The target was a transposase IS200-like domain-containing protein from the Patescibacteria group, possibly just one domain of it. Its binding site lay mostly across helices and loops, and the binder was a nanobody.

Target sequence: MSIRTVNFVPNEFYHIYNRGNNKNLIFHDNSDYHRLLKLLYTANSMKNLVIRDFSKTIYQLERGERLVSIGAYCFMPNHFHLLLTPTKNGNITKFMHKLCTSYSMYYNNKYMRTGKLFEDKFKSEHADSDRYLKYLFSYIHLNPLKIIDKDWKNKNIKKLGVDFLSNYKFSSYIDYLGKDRDDKIILNRVDFPNYFPTEHSFKTEIIDWLQPA

Starting nanobody: QVQLVESGGGLVQAGGSLRLSCAASRYIFNILAMAWFRRAPGKEREFVAAILRGPDFTYYADSVKGRFTISRDHAKNTVSLQMNSLRPEDTAVYYCAINLSNPSLPYGEAYNYWGQGTRVTVSA

Co-folded model of the target and the binder:
């Protein structure tokens, strides 16, 4: 088994993503998406929490110290993206192992399957400049547009794109729009550069991406 | 070998309603989306509606938004289309389609399996 050679360093930012083995779907109904969403919260703990009920009150669970800060996320049918910074060296890897293991156990039990759900290693990219880090916020939040049109960048889909993203509950996009939902507690926005100080500035940035050059 | 069979088509007067259903001959586990397309006489096939399997997210062509509702049966790989406030321009053969894993839901090329169609005729 290969071991990562790159340490994930505190106060540095990383694009983290993983995909279903053989590009298979990892979600088959709303409950599957909601399970991974809640696991972003419960796996983000130095404690080894035993969770028996993933109800709406899961966000009241006392986690103690977090493993990571989460700046953005989106769930795609066969993969997911996170924007992370670790609280200590090694904590991204620990968080990802807890997250993916817990979801795989849920998935395999629910669908009566065995074996690996995810590819062997999650992928990572270091966001080593403000320009690239700011870009990643847009990339992650715009990524669900590929569901409706994989070539959306080359088209004027402003109205359709805004409507779709505003109704897609499995990304942090709607939290940056200021929607008051329980899931907003997943994000740790104060630990990231304040590129979008207002909901308006965030919306303006997204709208600029949706317009052709 | 998967075959999709549509049902529920027929003749209806303008303003009326129909409910289309689609069943697969075998269970398919990895489905990204199920959709309805239609082809009016003399016209190209056009997108009507899609529903994502994972999230119950629905997507409609502008021409049917607010009048048609796509839904699926949680226990089976079946999809339905409730068509209300029907207009003569809705007259077409309606096709069910299943998308296994391809992005771009409104595009027919994304769909792996197709039904033979069911005719809907809306009289004035």
């Amino acid at each position: 088994m290969s071991i990562r050679t790159v340490n994930f360093v505190p106060n540095e930012f990383y694009h983290i993503y993983n995909r279903g083995n053989n590009k298979n779907l990892i979600f088959h109904d709303n409950s599957d998406y909601h399970r991974l969403l809640k696991l972003l919260y419960t796996a983000n703990s130095m404690k080894n929490l035993v969770i028996r009920d993933f109800s709406k009150t899961i966000y009241q669970l006392e986690r103690g110290e977090r493993l990571v800060s989460i700046g953005a996320y989106c769930f795609m049918p066969n993969h997911f993206h996170l924007l992370l910074t670790p609280t200590k060296n090694g904590n991204i890897t620990k968080f990802m192992h807890k997250l993916c293991t817990s979801y795989s156990m849920y998935y395999n039990n629910k669908y009566m399957r065995t074996g690996k759900l995810f590819e062997d290693k999650f992928k990572s990219e270091h966001a080593d400049s403000d320009r690239y880090l700011k870009y990643l916020f847009s990339y992650i939040h715009l990524n669900p547009l590929k569901i409706i049109d994989k070539d959306w960048k080359n088209k004027n889909i402003k109205k359709l794109g805004v409507d779709f993203l505003s109704n897609y509950k499995f990304s942090s996009y709607i939290d940056y729009l200021g929607k008051d939902r329980d899931d907003k507690i997943i994000l740790n926005r104060v630990d990231f550069p304040n590129y979008f100080p207002t909901e308006h500035s965030f919306k303006t940035e997204i709208i600029d991406w949706l317009q052709p050059a | 070998q998967v075959q999709l069979v549509e049902s529920g088509g027929g003749l209806v007067q303008a303003g009326g309603s129909l409910r289309l259903s689609c069943a697969a001959s075998r269970y398919i586990f990895n489905i990204l989306a199920m959709a309805w397309f239609r082809r009016a006489p003399g016209k190209e096939r056009e997108f009507v509606a899609a529903i994502l399997r994972g999230p119950d997210f629905t997507y409609y062509a502008d021409s049917v938004k607010g009048r048609f509702t796509i839904s699926r049966d949680h226990a089976k790989n079946t999809v339905s289309l409730q068509m209300n406030s029907l207009r003569p321009e809705d007259t077409a053969v309606y096709y069910c389609a299943i998308n296994l894993s391809n992005p771009s839901l409104p595009y027919g090329e994304a769909y792996n399996y197709w039904g033979q169609g069911t005719r809907v005729t809306v009289s004035a």

Residues were numbered sequentially along each chain, not by an antibody scheme. All structures, and all effects of edits on binding, were computed rather than measured.

In the starting model, CDR1 placed Phe29 against target His28, Tyr107, Tyr111 and Arg113. CDR2 set Pro55 among target Tyr33, Tyr168 and Phe170, while CDR3 formed hydrogen bonds around target Ile147 to Lys155. Each mutant was made from the parent sequence, the best design at that point.

The first mutant changed phenylalanine 29 to arginine, proline 55 to isoleucine and tyrosine 107 to serine. Predicted binding was greatly reduced. Binder Ile55 kept proline's three aromatic neighbours, but Arg29 held no lasting contact, and Ser107 lost the hydrogen bonds to target Asp149 and Lys155. Binder Ser104 also lost its backbone bond to target Ile147. Removing the two aromatic rings therefore seemed a likelier cause than the edit at 55.

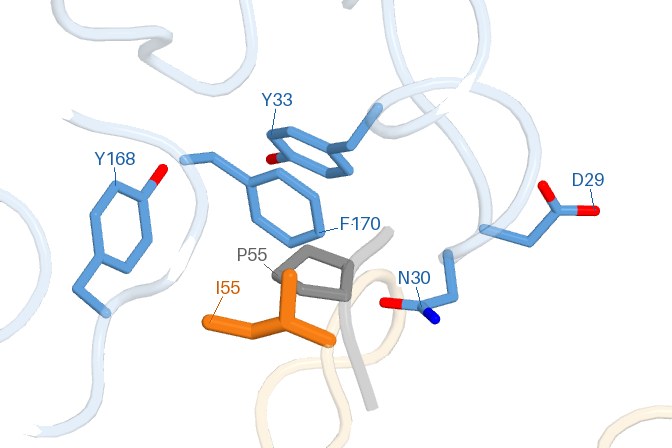
Proline 55 to isoleucine, with the old side chain gray, the new one orange and target residues, including Tyr33, Tyr168 and Phe170, blue. These views use one predicted model apiece and draw its polar contacts as dashes; a bond that most other predictions lack is treated as absent in the text.

Proline 55 to arginine with leucine 105 to histidine was predicted to destabilize the complex severely. The mutant could not be placed reliably, so its contacts were unknown. Binder Leu105 had only brushed target Ile147 and Ile148, whereas Pro55 had occupied an aromatic patch that might poorly accommodate a long, charged side chain.

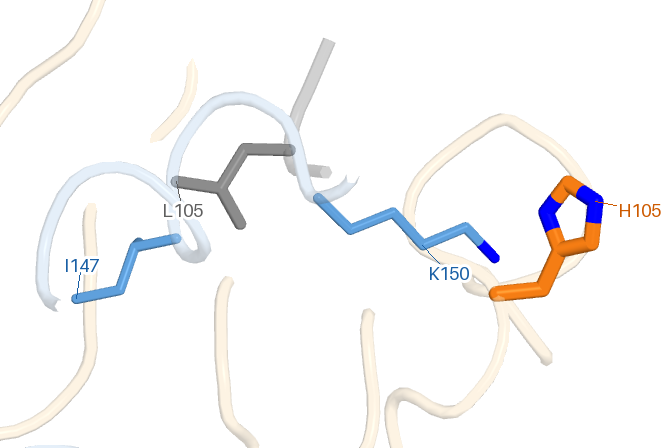
Leucine 105 to histidine, overlaid on the parent's pose, beside target Ile147 and Lys150.

A mutant carrying glycine 54 to arginine and proline 55 to lysine was predicted to bind far more weakly. No dependable binding geometry emerged. Binder Gly54 had grazed target His28, Asp29, Asn30 and Tyr33, so crowding and the cost of burying two positive charges were both plausible, though unconfirmed.

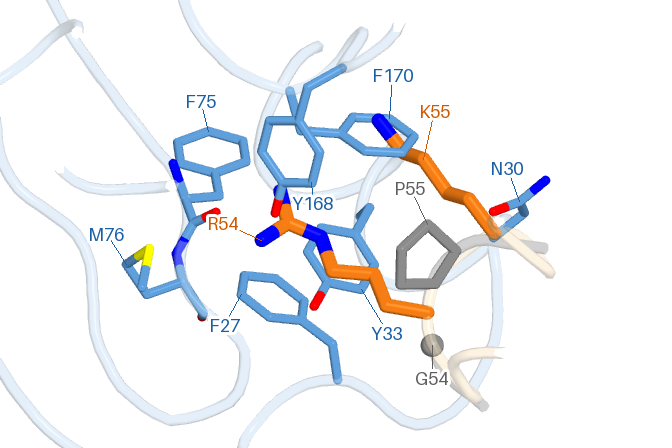
Glycine 54 to arginine and proline 55 to lysine, overlaid on the parent's pose, near target Asn30, Tyr33, Tyr168 and Phe170.

Changing glycine 54 to asparagine, proline 55 to serine and serine 104 to glycine was predicted to diminish binding. Binder Asn54 scarcely reached target Asn30, and Ser55 let go of the aromatic patch. Binder Gly104 still paired with the target backbone, at Lys146 and Ile147, although the bond to Lys150 disappeared. Small, polar serine probably offered the patch too little nonpolar surface.

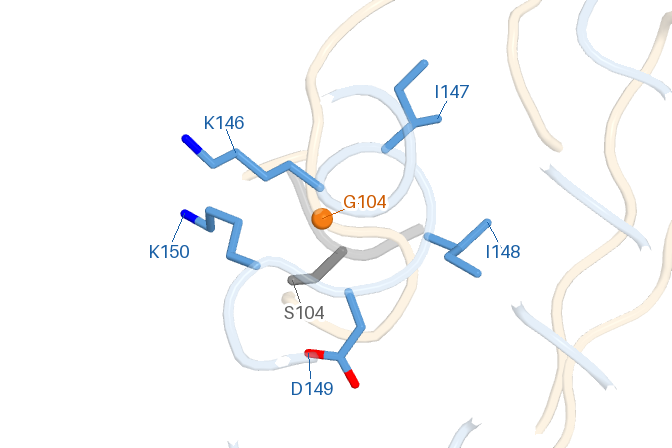
Serine 104 to glycine alongside target Lys146 through Lys150.

With arginine 53 to leucine and tyrosine 59 to histidine, predicted binding was essentially unchanged. Binder Leu53 gave up arginine's contact with target His28, while His59 rested on target Leu160 as tyrosine had. Neither original side chain appeared indispensable, but the parent sequence was retained.

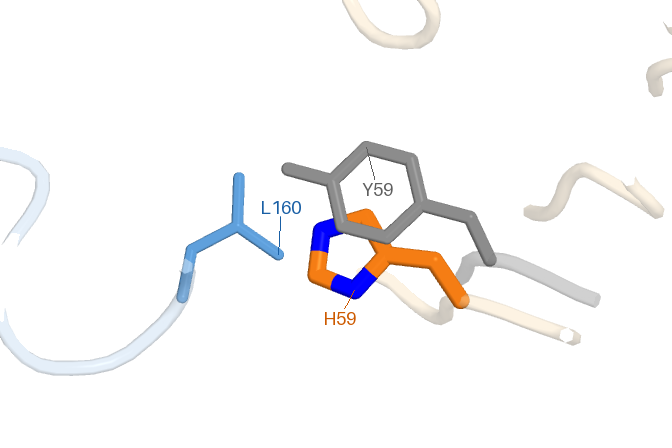
Tyrosine 59 to histidine next to target Leu160.

Isoleucine 31 to phenylalanine and leucine 105 to phenylalanine were together predicted to impair binding greatly. Both original residues had made only glancing contact, Ile31 with target Leu25 and Leu105 with target Ile147 and Ile148. The mutant yielded no trustworthy model of the complex, leaving the loss unexplained by contacts.

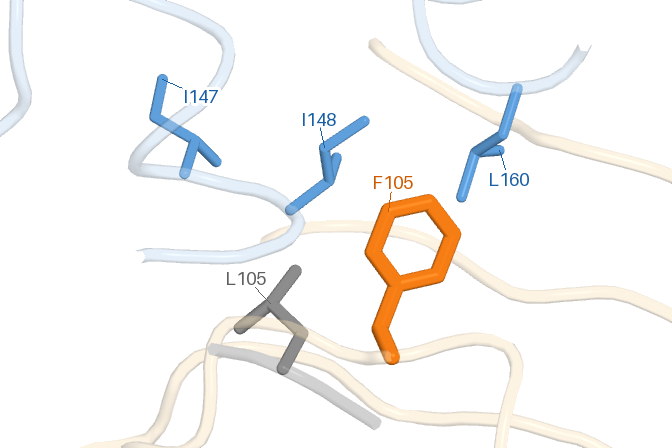
Leucine 105 to phenylalanine with target Ile147, Ile148 and Leu160.

Next came asparagine 30 to arginine and leucine 32 to glutamate, which sharply reduced predicted binding. Binder Leu32 had leaned on target Pro77, and binder Asn30 had skimmed target Leu25 and His28. The mutant's placement was uncertain, but a carboxylate would be expected to make a poor partner for proline's nonpolar ring.

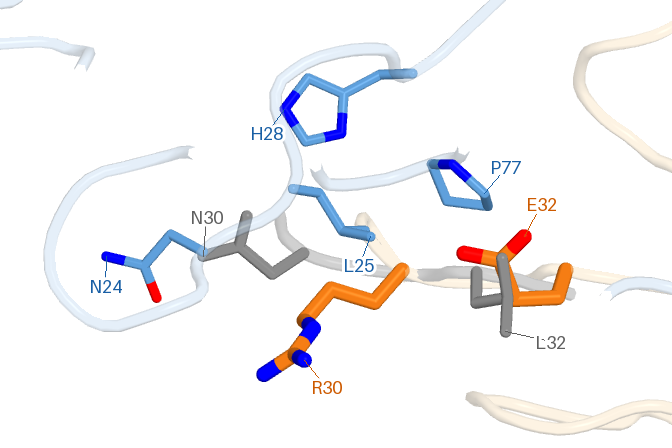
Leucine 32 to glutamate and asparagine 30 to arginine near target Asn24, Leu25, His28 and Pro77.

The mutant combining phenylalanine 29 to tyrosine with leucine 105 to phenylalanine was predicted to bind more weakly. Binder Phe105 settled against target Ile148, but Ser104 lost its backbone bond to target Ile147. Of phenylalanine's former contacts, Tyr29 retained only a light touch on target His28, suggesting that the added hydroxyl fitted poorly there.

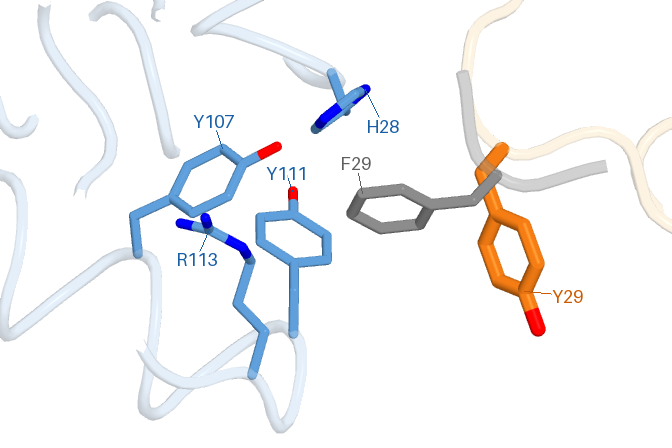
Phenylalanine 29 to tyrosine with target His28, Tyr107, Tyr111 and Arg113.

Tyrosine 59 to proline with proline 103 to leucine was predicted to improve binding. Binder Pro103 had hardly reached target Lys146, Ile147 and Lys150, whereas Leu103 packed against all three. Lysine has a long hydrocarbon stem, so this surface could plausibly favor a larger nonpolar partner. Binder Pro59 lost the contact with target Leu160, and the Gly54 backbone gained a hydrogen bond to target Tyr33. Leucine looked the likelier contributor, though it was not tested alone. Both edits entered the parent sequence.

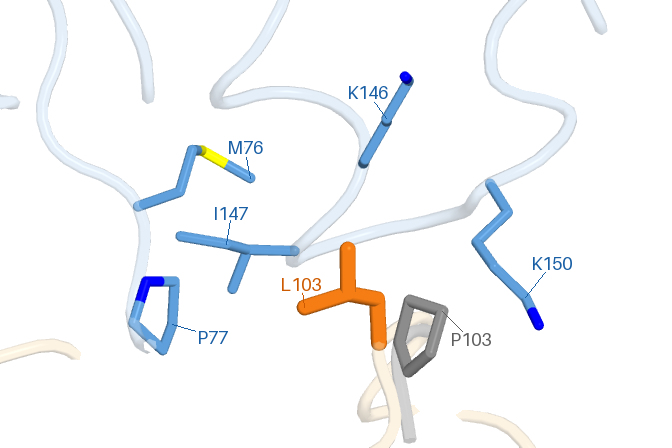
Proline 103 to leucine among target Met76, Pro77, Lys146, Ile147 and Lys150.

On this background, leucine 52 to tyrosine, arginine 53 to serine and leucine 105 to valine reduced predicted binding. Binder Tyr52 gained a hydrogen bond to the backbone of target Ile147, but Ser53 lost arginine's bond to target His28. Binder Val105 lost leucine's backbone pairing with target Ile147, and Ser104 its pairing with target Lys146 and Ile147. The loosening of CDR3 may have outweighed the new bond.

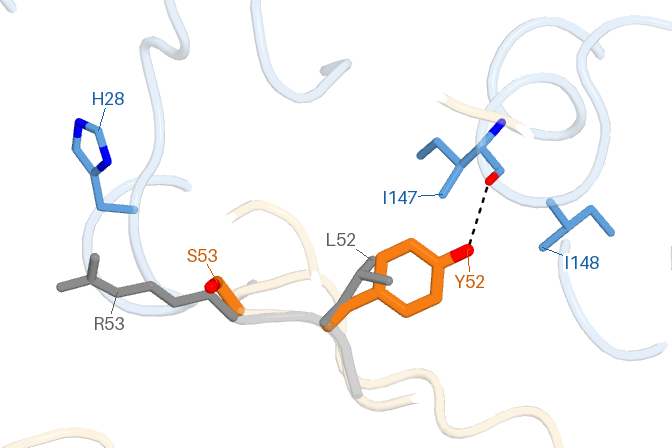
Arginine 53 to serine and leucine 52 to tyrosine beside target His28, Ile147 and Ile148.

Pairing phenylalanine 29 to tyrosine with tyrosine 107 to histidine was predicted to destabilize the complex. Binder His107 preserved both the packing and the hydrogen bond with target Asp149. Tyr29, however, came away from target His28 and Tyr111, and binder Arg53 stopped packing against that histidine. This again suggested that tyrosine was a poor substitute at 29.

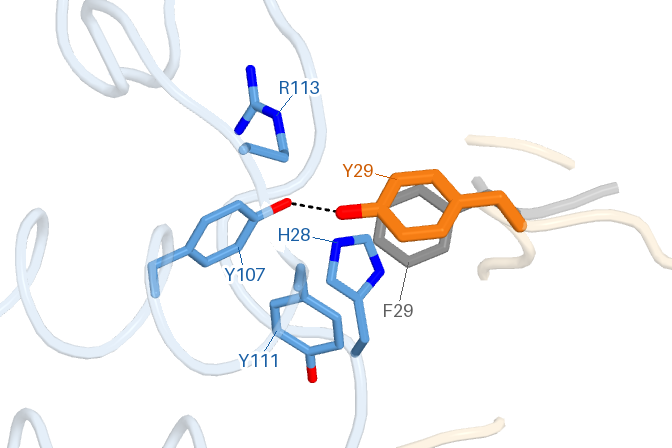
Phenylalanine 29 to tyrosine, shown near target His28, Tyr107, Tyr111 and Arg113.

After leucine 32 to isoleucine, leucine 103 to alanine and proline 106 to serine, predicted binding was reduced by a large margin. Binder residue 32 switched from target Pro77 to Leu25. Ala103 only skimmed target Lys146, Ile147 and Lys150, and Ser106 largely released target Ile148. Hydrogen bonds from the CDR2 and CDR3 backbones also vanished. Lost nonpolar packing was a reasonable explanation, but it could not be apportioned among the edits.

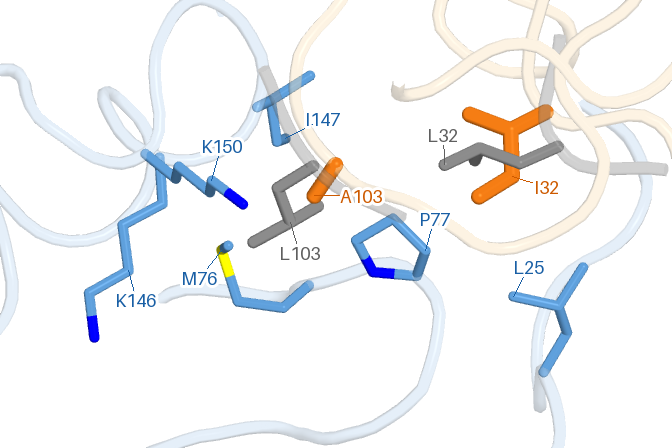
Leucine 103 to alanine and leucine 32 to isoleucine with target Leu25, Pro77, Lys146, Ile147 and Lys150.

Proline 55 to valine and leucine 103 to phenylalanine were predicted to boost binding. Binder Val55 kept target Tyr33, Tyr168 and Phe170 as neighbours. Phe103 held leucine's contacts and extended to target Met76, Pro77 and His79, so the ring probably filled this recess more completely, although valine may also have helped. The binder's Gly54 backbone switched its hydrogen bond from target Tyr33 to target Asn30, which lost its bonds to binder Asp56. This mutant became the parent sequence.

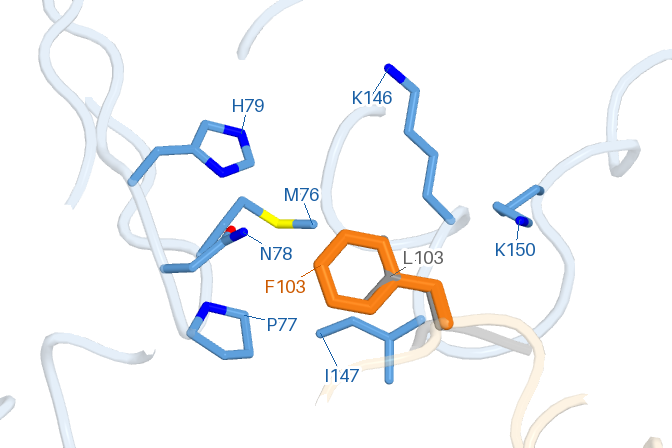
Leucine 103 to phenylalanine among target Met76, Pro77, His79, Lys146, Ile147 and Lys150.

A mutant with phenylalanine 57 to leucine, proline 59 to tyrosine and proline 106 to threonine was predicted to bind more tightly. Binder Leu57 kept target Phe164 and traded Ile148 for Asn167 and Tyr168. The restored Tyr59 covered target Ile148 and Leu160, while Thr106 replaced proline's packing with a hydrogen bond to the Ile148 backbone. Binder Lys65, in the framework, also gained a salt bridge to target Asp163. The edits appeared to complement one another around target Ile148, and all three were carried forward.

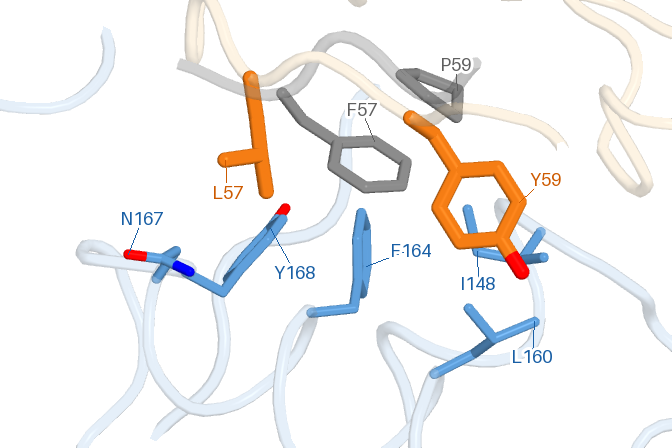
Phenylalanine 57 to leucine and proline 59 to tyrosine beside target Ile148, Leu160, Phe164, Asn167 and Tyr168.

Phenylalanine 29 to tryptophan, leucine 32 to phenylalanine and leucine 57 to valine were predicted to diminish binding greatly. Binder Trp29 kept target His28 and Tyr111, but the shorter Val57 no longer reached target Tyr168. Binder Phe32 stayed on target Pro77 and added Ile147, while Phe103 lost target Ile147 and Lys150. These two rings may have competed for space, though the contacts only partly explained so large a drop.

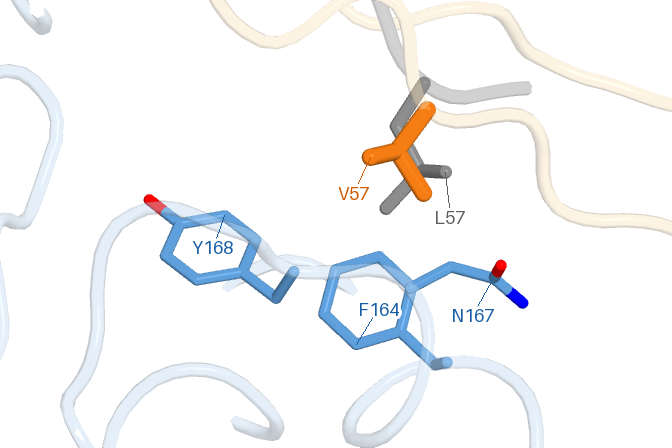
Leucine 57 to valine next to target Phe164, Asn167 and Tyr168.

Editing phenylalanine 29 to histidine and serine 104 to tyrosine was predicted to impair binding. The more polar His29 left target His28 and Tyr111, although binder Asn30 picked up His28. Binder Tyr104 lay against target Lys146, Asp149 and Lys150 and kept the backbone bond to Ile147, but lost the hydrogen bonds to both lysines. Its neighbours Phe103 and Leu105 each shed a packing contact, so either edit could have been responsible.

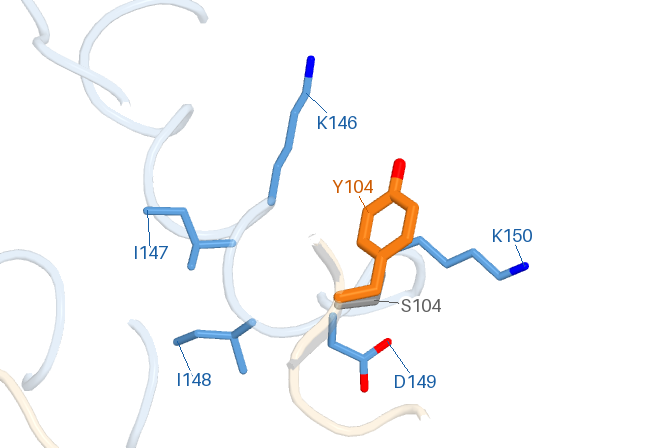
Serine 104 to tyrosine alongside target Lys146 through Lys150.

The best design overall differed from the start by proline 55 to valine, phenylalanine 57 to leucine, proline 103 to phenylalanine and proline 106 to threonine, with position 59 back at tyrosine. It was predicted to bind far more tightly than the starting nanobody, and its interface was modelled with confidence.

Final nanobody: QVQLVESGGGLVQAGGSLRLSCAASRYIFNILAMAWFRRAPGKEREFVAAILRGVDLTYYADSVKGRFTISRDHAKNTVSLQMNSLRPEDTAVYYCAINLSNFSLTYGEAYNYWGQGTRVTVSA

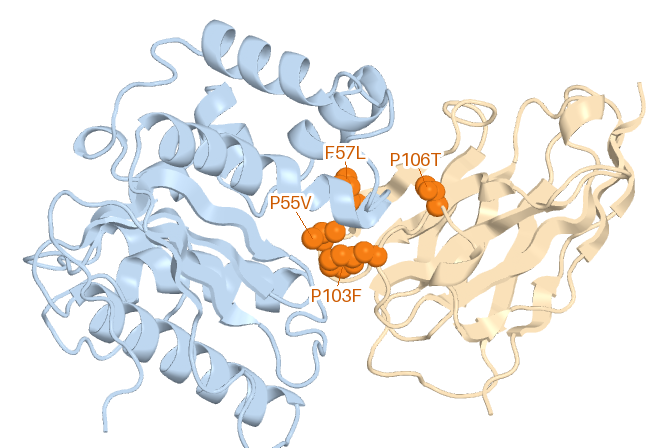
The whole final complex, with the target pale blue, the binder pale orange and side chains that differ from the start as orange spheres.

Because edits always came in groups, preferences at single positions remained inferences. In CDR3, the predictions favored a large hydrophobic residue at 103, best of all phenylalanine, spanning target Met76, Pro77 and His79 on one hand and Lys146, Ile147 and Lys150 on the other. Next to it, they favored Ser104, Leu105 and Thr106 hydrogen bonding to the target backbone, and binder Tyr107 bonding to target Asp149 and Lys155. In CDR2, they favored glycine at 54, a compact nonpolar residue at 55 for the target's aromatic patch, and Leu57 with Tyr59 over the target's helical surface from Leu160 to Asn167. In CDR1, they favored keeping Phe29 on target His28 and Tyr111, and Leu32 on target Pro77. They disfavored charged or polar residues at 54 and 55, every replacement tried at 29, 32 and 105, a small side chain at 103, and combinations that broke the backbone pairing between CDR3 and the target.